Designing a minibinder against a Luteibacter universal stress protein

The surface our binder covers on this universal stress protein from Luteibacter consists mainly of a helix, where arginines stand among nonpolar side chains, and a strand rich in leucine. Every structure and binding outcome discussed here comes from computation rather than experiment.

Target sequence: MFHHLLVATGSHPRSFRAVCAGLRLAWCTGIPVTILFVVDVSPSGGPASQGSSRDAIAAGERLFARARRIAASLRIGCTCRYGFGSDADSVIAEAMATQDCDLLVLPPPPITKPAAREAGCDV

Starting binder, 70 residues: MSDYEKARRRALRILGISEERIDESFSKPNLDEEEPPPYYIIFRRGGKTYQIAIEYDENGRPSMTLRQLN

Modelled complex:
Amino acid sequence: MFHHLLVATGSHPRSFRAVCAGLRLAWCTGIPVTILFVVDVSPSGGPASQGSSRDAIAAGERLFARARRIAASLRIGCTCRYGFGSDADSVIAEAMATQDCDLLVLPPPPITKPAAREAGCDV
Amino acid sequence: MSDYEKARRRALRILGISEERIDESFSKPNLDEEEPPPYYIIFRRGGKTYQIAIEYDENGRPSMTLRQLN
Repeated sequence: MFHHLLVATGSHPRSFRAVCAGLRLAWCTGIPVTILFVVDVSPSGGPASQGSSRDAIAAGERLFARARRIAASLRIGCTCRYGFGSDADSVIAEAMATQDCDLLVLPPPPITKPAAREAGCDV
Repeated sequence: MSDYEKARRRALRILGISEERIDESFSKPNLDEEEPPPYYIIFRRGGKTYQIAIEYDENGRPSMTLRQLN
């Protein structure tokens, strides 16, 4: 049984679909949810990197407002956080540890291939 | 039991969700501000990465497909 969901999202297309799935999952489980908006602050950039960070924060605020309206319609609460870093996997891992999350919801991959048969799951 | 029903049962056991709760939660029409389905829950457990795809039949009932991605 999971006890805290983390939804990783950002400014990329389809990122909000993960928020929708995570909020509905939080609704049906009663498990707390944190929505993490990941902001890339790679040092490889010049002045555009600083402008990109402001644009990302503005996008994050719009995303959080959308997410909170959905959560209100479902009568649930959610925590909204920014994560800053140059490596999204590291940002997410730090947030999961800090928020004590044990389930990660990610944006869907752009291409889904048939891979393995039904998994023999450990639960 | 069909292969689908086995996969669905395993996915629900992993998530710790009753079938009734998932149907109730994911059968409601899209709310304002939501994006339309399908939905994906991608998670890790025991060093493995899984994907649960939630798709809808012509009656609006959700169905779940479990895949192991690695």

Each step makes one or more mutations in the reference, meaning the best binder so far, and is judged against it.

1. Binder Ala7, in the first helix, has no lasting contact with the target. What does A7V do? Prediction: the variant is predicted to bind more weakly, and it cannot be placed reliably on the target. Contacts do not explain this, though branched valine may suit the helix less well than alanine.

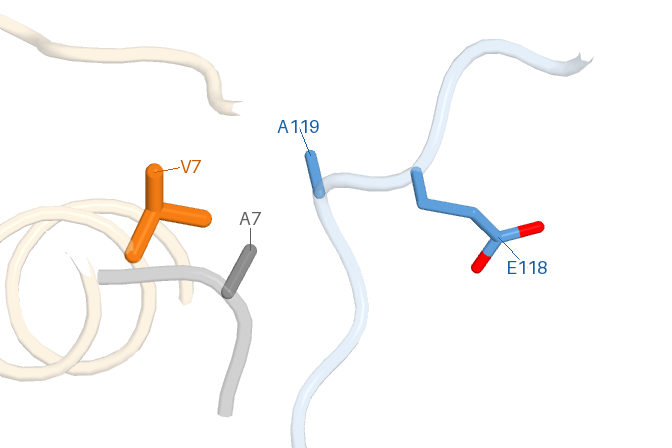
A7V is shown near target Glu118 and Ala119, with the old side chain gray, the new one orange and target residues blue. The close-ups each come from a single predicted structure, whose polar contacts are dashed; the discussion ignores those that don't recur across predictions.

2. Binder Glu35, in a loop, lies against target Phe16 and forms a salt bridge with target Arg17, while binder Gln68, in the third strand, has no steady partner. How does E35W/Q68D fare? Prediction: the pair is predicted to diminish binding greatly, leaving no dependable model of the complex. Loss of the salt bridge is a plausible cause, but the two mutations cannot be separated.

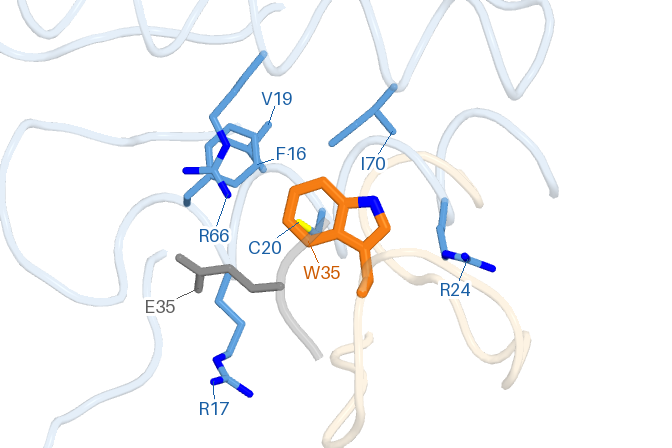
E35W is overlaid on the reference pose, near target Phe16, Arg17, Cys20 and Arg24.

3. Binder Ile41, in the first strand, rests against target Leu25. What follows from I41Q? Prediction: this binder is predicted to bind far more weakly, and its position becomes uncertain. Glutamine probably puts a polar amide where the target offers a nonpolar surface.

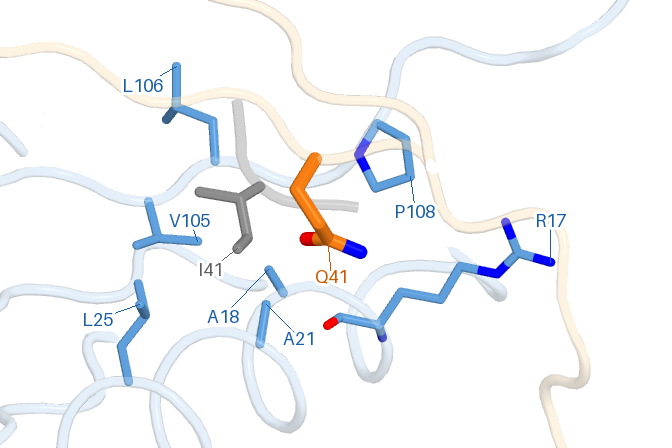
I41Q appears among target Ala21, Leu25, Val105 and Leu106.

4. Binder Pro29, in a loop, grazes target Arg24, and binder Arg45, in the first strand, leans on target Phe2. What about P29D/R45Y? Prediction: together they are predicted to diminish binding, with no clear placement. Either the rigidity of proline or the reach of arginine may be missed.

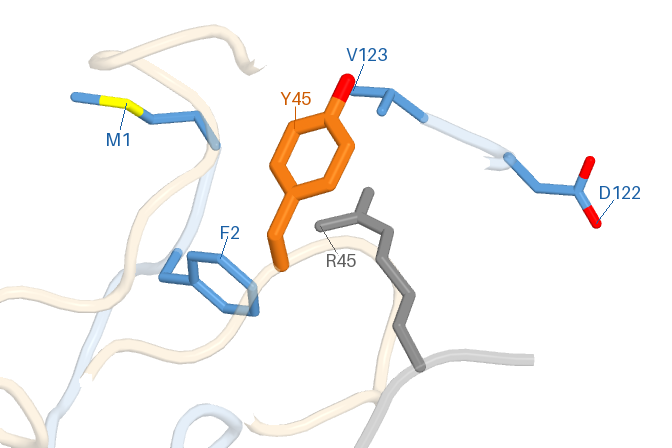
R45Y is laid onto the reference pose beside target Met1, Phe2, Asp122 and Val123.

5. Binder Gln51, in the second strand, only brushes target Pro109. How does Q51F affect things? Prediction: with phenylalanine here, the design is predicted to bind more weakly. No trustworthy arrangement emerges, and so faint an original contact offers little explanation.

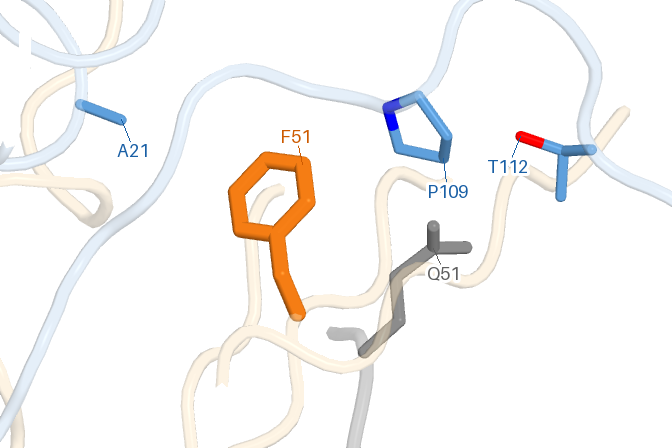
Q51F is superimposed on the reference pose, with target Ala21, Pro109 and Thr112.

6. Binder Glu24, in the second helix, makes no sustained contact, whereas the backbone of binder Pro36, in a loop, hydrogen bonds to target Arg17. What would you expect of E24V/P36E? Prediction: the combination is predicted to diminish binding sharply, and the docking is unresolved. Valine may unsettle the helix, or another acid may disturb an already acidic loop.

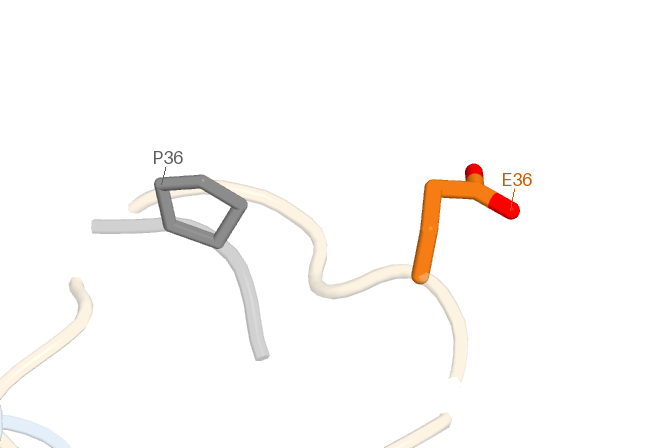
P36E is overlaid on the reference pose, with no target residue near enough to draw.

7. Return to binder Glu35, which meets target Phe16 and Arg17, and binder Arg45, which meets target Phe2. What comes of E35D/R45E? Prediction: the variant is predicted to bind much more weakly, with no reliable fit. The shorter acid may reach Arg17 poorly, and the charge reversal at binder position 45 may also cost something.

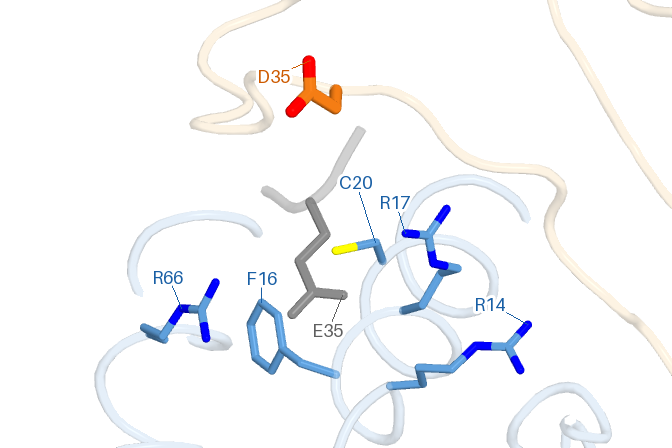
E35D is placed on the reference pose near target Arg14, Phe16, Arg17 and Cys20.

8. Binder Pro36 hydrogen bonds through its backbone to target Arg17, which binder Tyr39, in the first strand, scarcely reaches. Where does P36R/Y39F lead? Prediction: this design is predicted to bind more tightly, and it becomes the reference. The binder shifts, leaving its Arg36 without a steady partner and its Phe39 against target Arg24. Binder Glu35 trades its salt bridge from target Arg17 to Arg24, and binder Asp32 meets target Phe16. Without its hydroxyl, the ring may lie more easily along the arginine, though either mutation could drive the change.

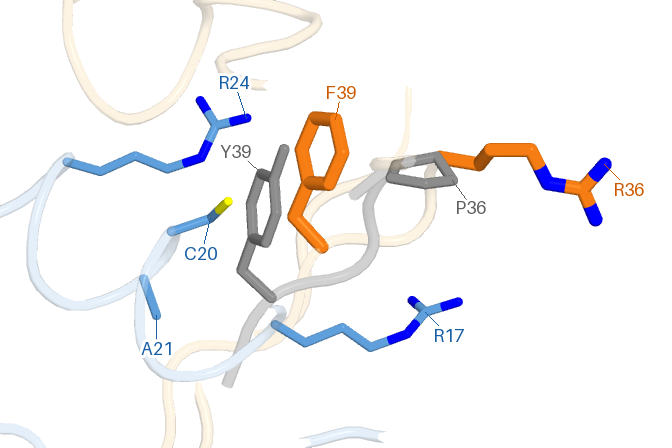
Y39F and P36R are shown with target Arg17, Cys20, Ala21 and Arg24.

9. Binder Leu31, in the loop, now nestles against target Cys20, Leu23 and Arg24. Binder Arg44, in the first strand, touches target Leu104 and pairs with its backbone. What does L31P/R44K bring? Prediction: it is predicted to diminish binding severely. The binder moves, and neither new residue holds a contact. Although binder Tyr40 gains backbone pairing with target Leu106, binder Asp32 loses a salt bridge to target Arg66. Lost leucine packing probably contributes.

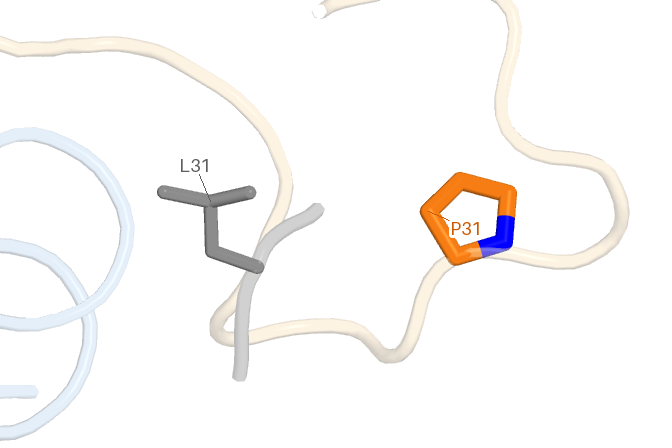
L31P is shown with the old binder laid onto the new pose and no target residue within drawing range.

10. In the second helix, binder Arg21 and Ser25 both touch target Cys28, and the serine backbone hydrogen bonds to target Arg24. How does R21E/S25G compare? Prediction: the result is predicted to bind far more weakly and has no settled position. The charge reversal, or its combination with a flexible glycine, may disrupt how this helix sits.

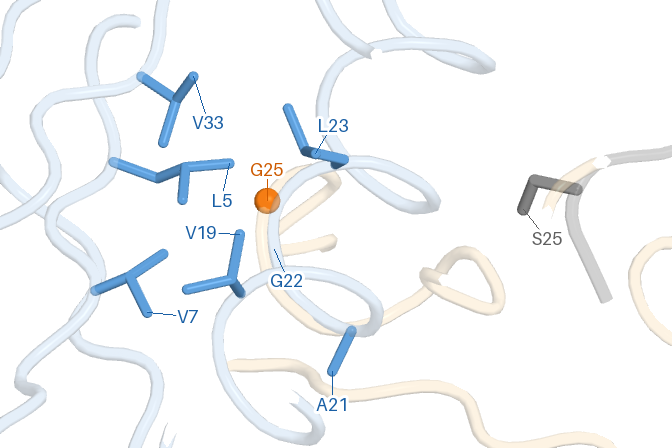
S25G is overlaid on the reference pose, with target Val19, Ala21, Gly22 and Leu23 among the residues drawn.

11. Binder Arg21 touches target Cys28, while binder Glu35 touches target Cys20 and bridges to target Arg24. What if both charges are kept, as in R21K/E35D? Prediction: the pair is predicted to diminish binding. Asp35 retains the glutamate's partners, but Lys21 only skims Cys28, and the shifted binder loses the contact between its Ile41 and target Ala21. Side-chain length and shape seem to matter beyond charge.

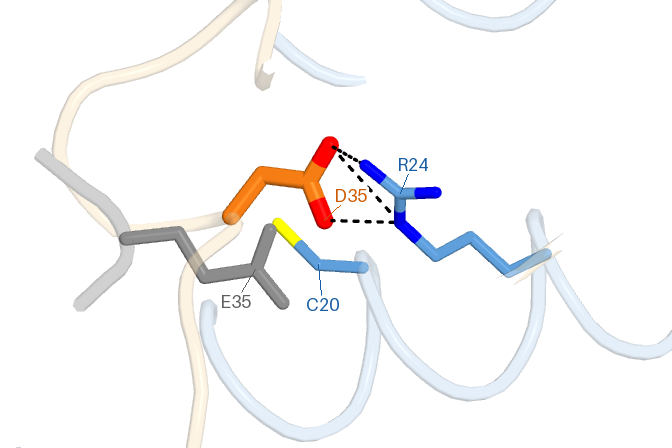
E35D is shown beside target Cys20 and Arg24.

12. Binder Asp3, in the first helix, has no regular contact with the target. What is the effect of D3E? Prediction: the mutant is predicted to bind more weakly. Glu3 likewise finds no partner, and binder Arg21 gains a hydrogen bond to the backbone of target Trp27. These contacts do not account for the loss.

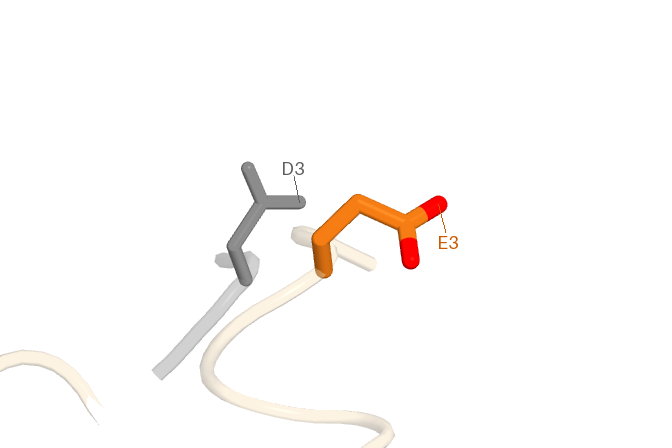
D3E is shown with no target residue close enough to include.

13. Binder Ile41 now sits against target Ala21 and Leu25. How does the larger side chain of I41W fare? Prediction: tryptophan is predicted to diminish binding greatly, and no convincing complex results. Taken with I41Q, this suggests a site that needs both nonpolar character and modest size.

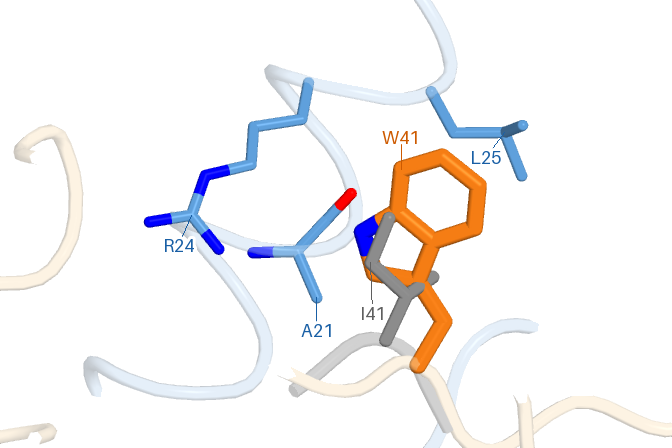
I41W appears with target Ala21, Arg24 and Leu25.

14. Binder Arg21 contacts target Cys28. Binder Lys28, in the loop, lies on target Trp27 and hydrogen bonds through its backbone to target Arg24. What happens with R21I/K28R? Prediction: this variant is predicted to bind much more weakly, its placement uncertain. Each replacement of binder Arg21 so far accompanies a loss, which suggests that it matters, although none is tested alone.

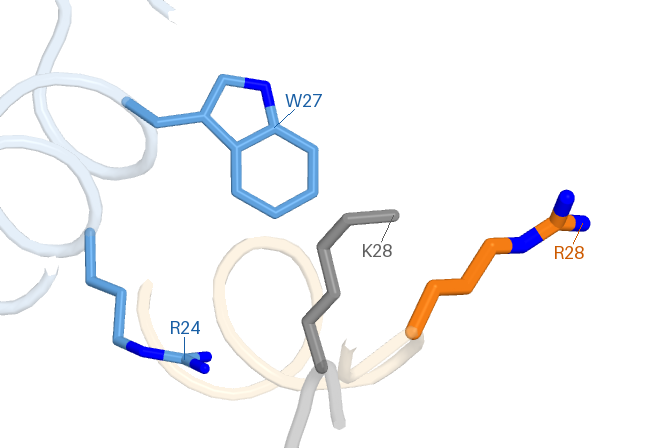
K28R is laid onto the reference pose next to target Arg24 and Trp27.

15. Consider binder Leu31 again, against target Cys20, Leu23 and Arg24. What does L31A do by itself? Prediction: this single mutation is predicted to diminish binding sharply, leaving the binder without a well-defined position. As with proline earlier, the smaller side chain probably cannot fill the patch that leucine covers.

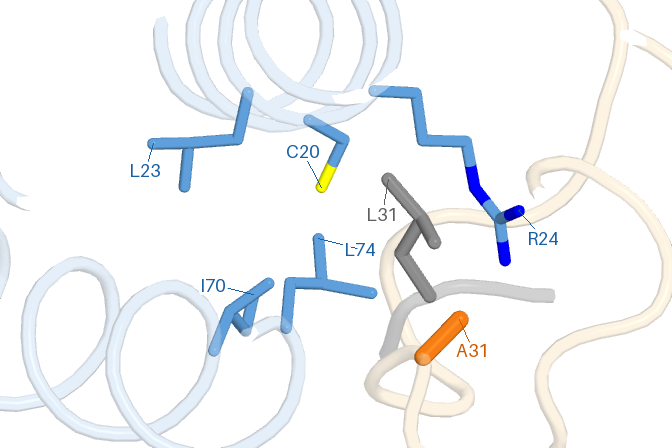
L31A is shown among target Cys20, Leu23, Arg24, Ile70 and Leu74.

16. Binder Ser25 touches target Cys28 and hydrogen bonds to target Arg24, and binder Glu34, in the loop, forms a salt bridge with target Arg66. What would you guess for S25G/E34Y? Prediction: the design is predicted to bind far more tightly, and both mutations enter the reference. Gly25 keeps the backbone hydrogen bond, and Tyr34 lies against target Phe16. As the binder shifts, its Leu12 reaches target Cys28 and its Arg8 comes close to the like charge of target Arg24, while its Lys28 and Pro29 lose their backbone bonds to that arginine. Aromatic packing and the new seating may explain the gain. Because S25G also appears in step 10, the accompanying mutation evidently matters.

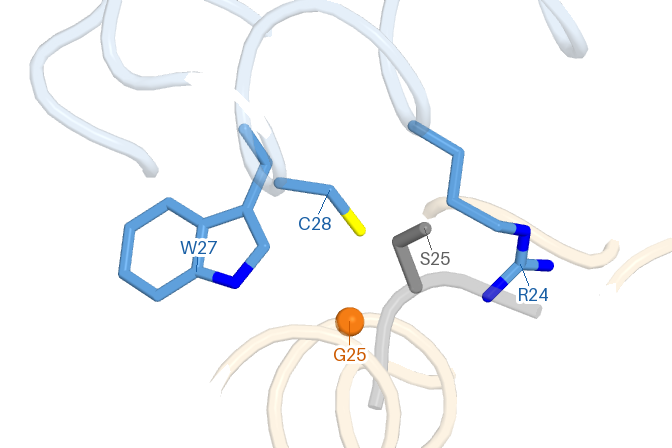
S25G is shown with target Arg24, Trp27 and Cys28.

17. Binder Arg8, in the first helix, now lies near target Arg24. What results from R8F? Prediction: the mutation is predicted to boost binding and is carried into the reference. Phe8 settles against target Ala21 and Arg24. Binder Lys28 and Pro29 regain their backbone bonds to that arginine, although binder Asp32 loses a salt bridge to it, and binder Leu31 reaches target Trp27. Exchanging charge repulsion for nonpolar packing is the likely benefit.

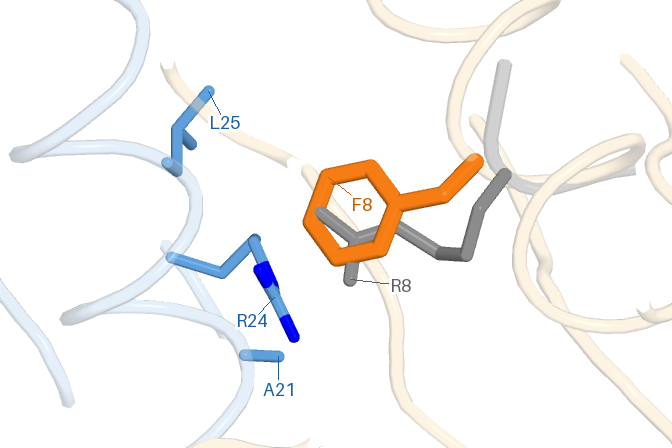
R8F appears beside target Ala21, Arg24 and Leu25.

18. In the binder's loops, Gly16 just grazes target Met1, and the Pro29 backbone hydrogen bonds to target Arg24. How does G16W/P29T turn out? Prediction: it is predicted to bind about as tightly as the reference, which stays in place. Trp16 finds no stable contact, and Thr29 preserves the hydrogen bond, presumably because that backbone interaction does not require proline.

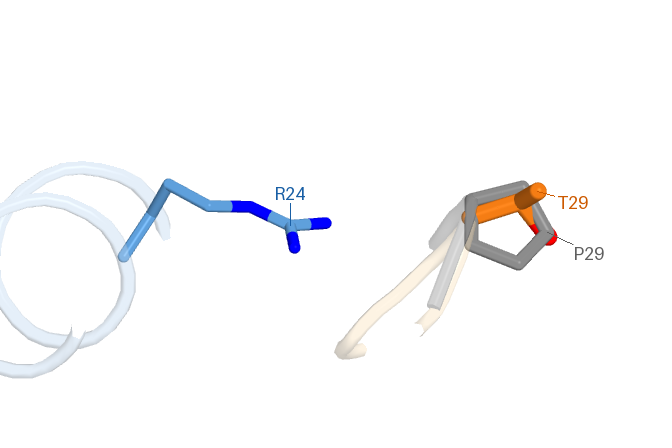
P29T is shown next to target Arg24.

The best design overall comes from step 17. It carries R8F/S25G/E34Y/P36R/Y39F, has a confidently modelled interface, and is predicted to bind far more tightly than the starting binder.

Final sequence: MSDYEKAFRRALRILGISEERIDEGFSKPNLDEYERPPFYIIFRRGGKTYQIAIEYDENGRPSMTLRQLN

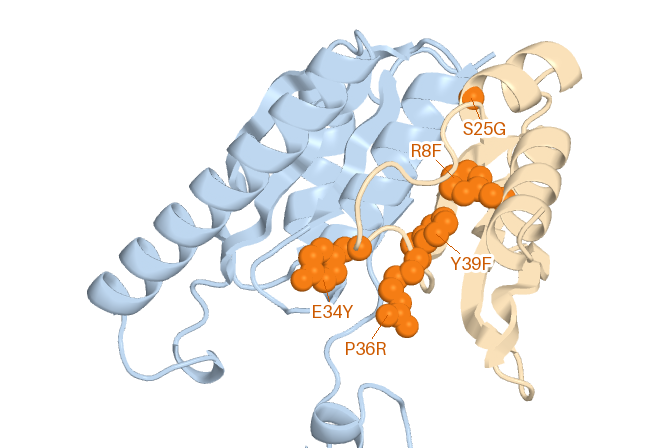
The whole final complex shows the target in pale blue and the binder in pale orange, with side chains that differ from the start as orange spheres.

So what does this target want from a binder? The predictions favor nonpolar side chains fitted around the target helix that bears Arg24. Single mutations give the clearest evidence: leucine at binder position 31, against target Leu23, Arg24, Trp27 and Leu74; compact isoleucine at 41, against target Leu25; and phenylalanine at 8, against target Ala21 and Arg24.

Around these, the favored model offers target Arg24 backbone hydrogen bonds and a salt bridge from binder Glu35, while binder Asp32 and Glu33 pair with target Arg66. Binder Tyr40 and Ile42 make backbone bonds along the target strand at Leu106 and Leu104, though neither is tested by mutation. Support for keeping binder Arg21, Glu35 and Arg45, and for adopting Gly25 with Tyr34 and Arg36 with Phe39, comes only from paired mutations.

The predictions argue against shrinking binder Leu31, making position 41 polar or very bulky, and leaving a positive charge at position 8 beside target Arg24. They also advise care with mild-looking changes away from the interface, since A7V and D3E are each predicted to diminish binding.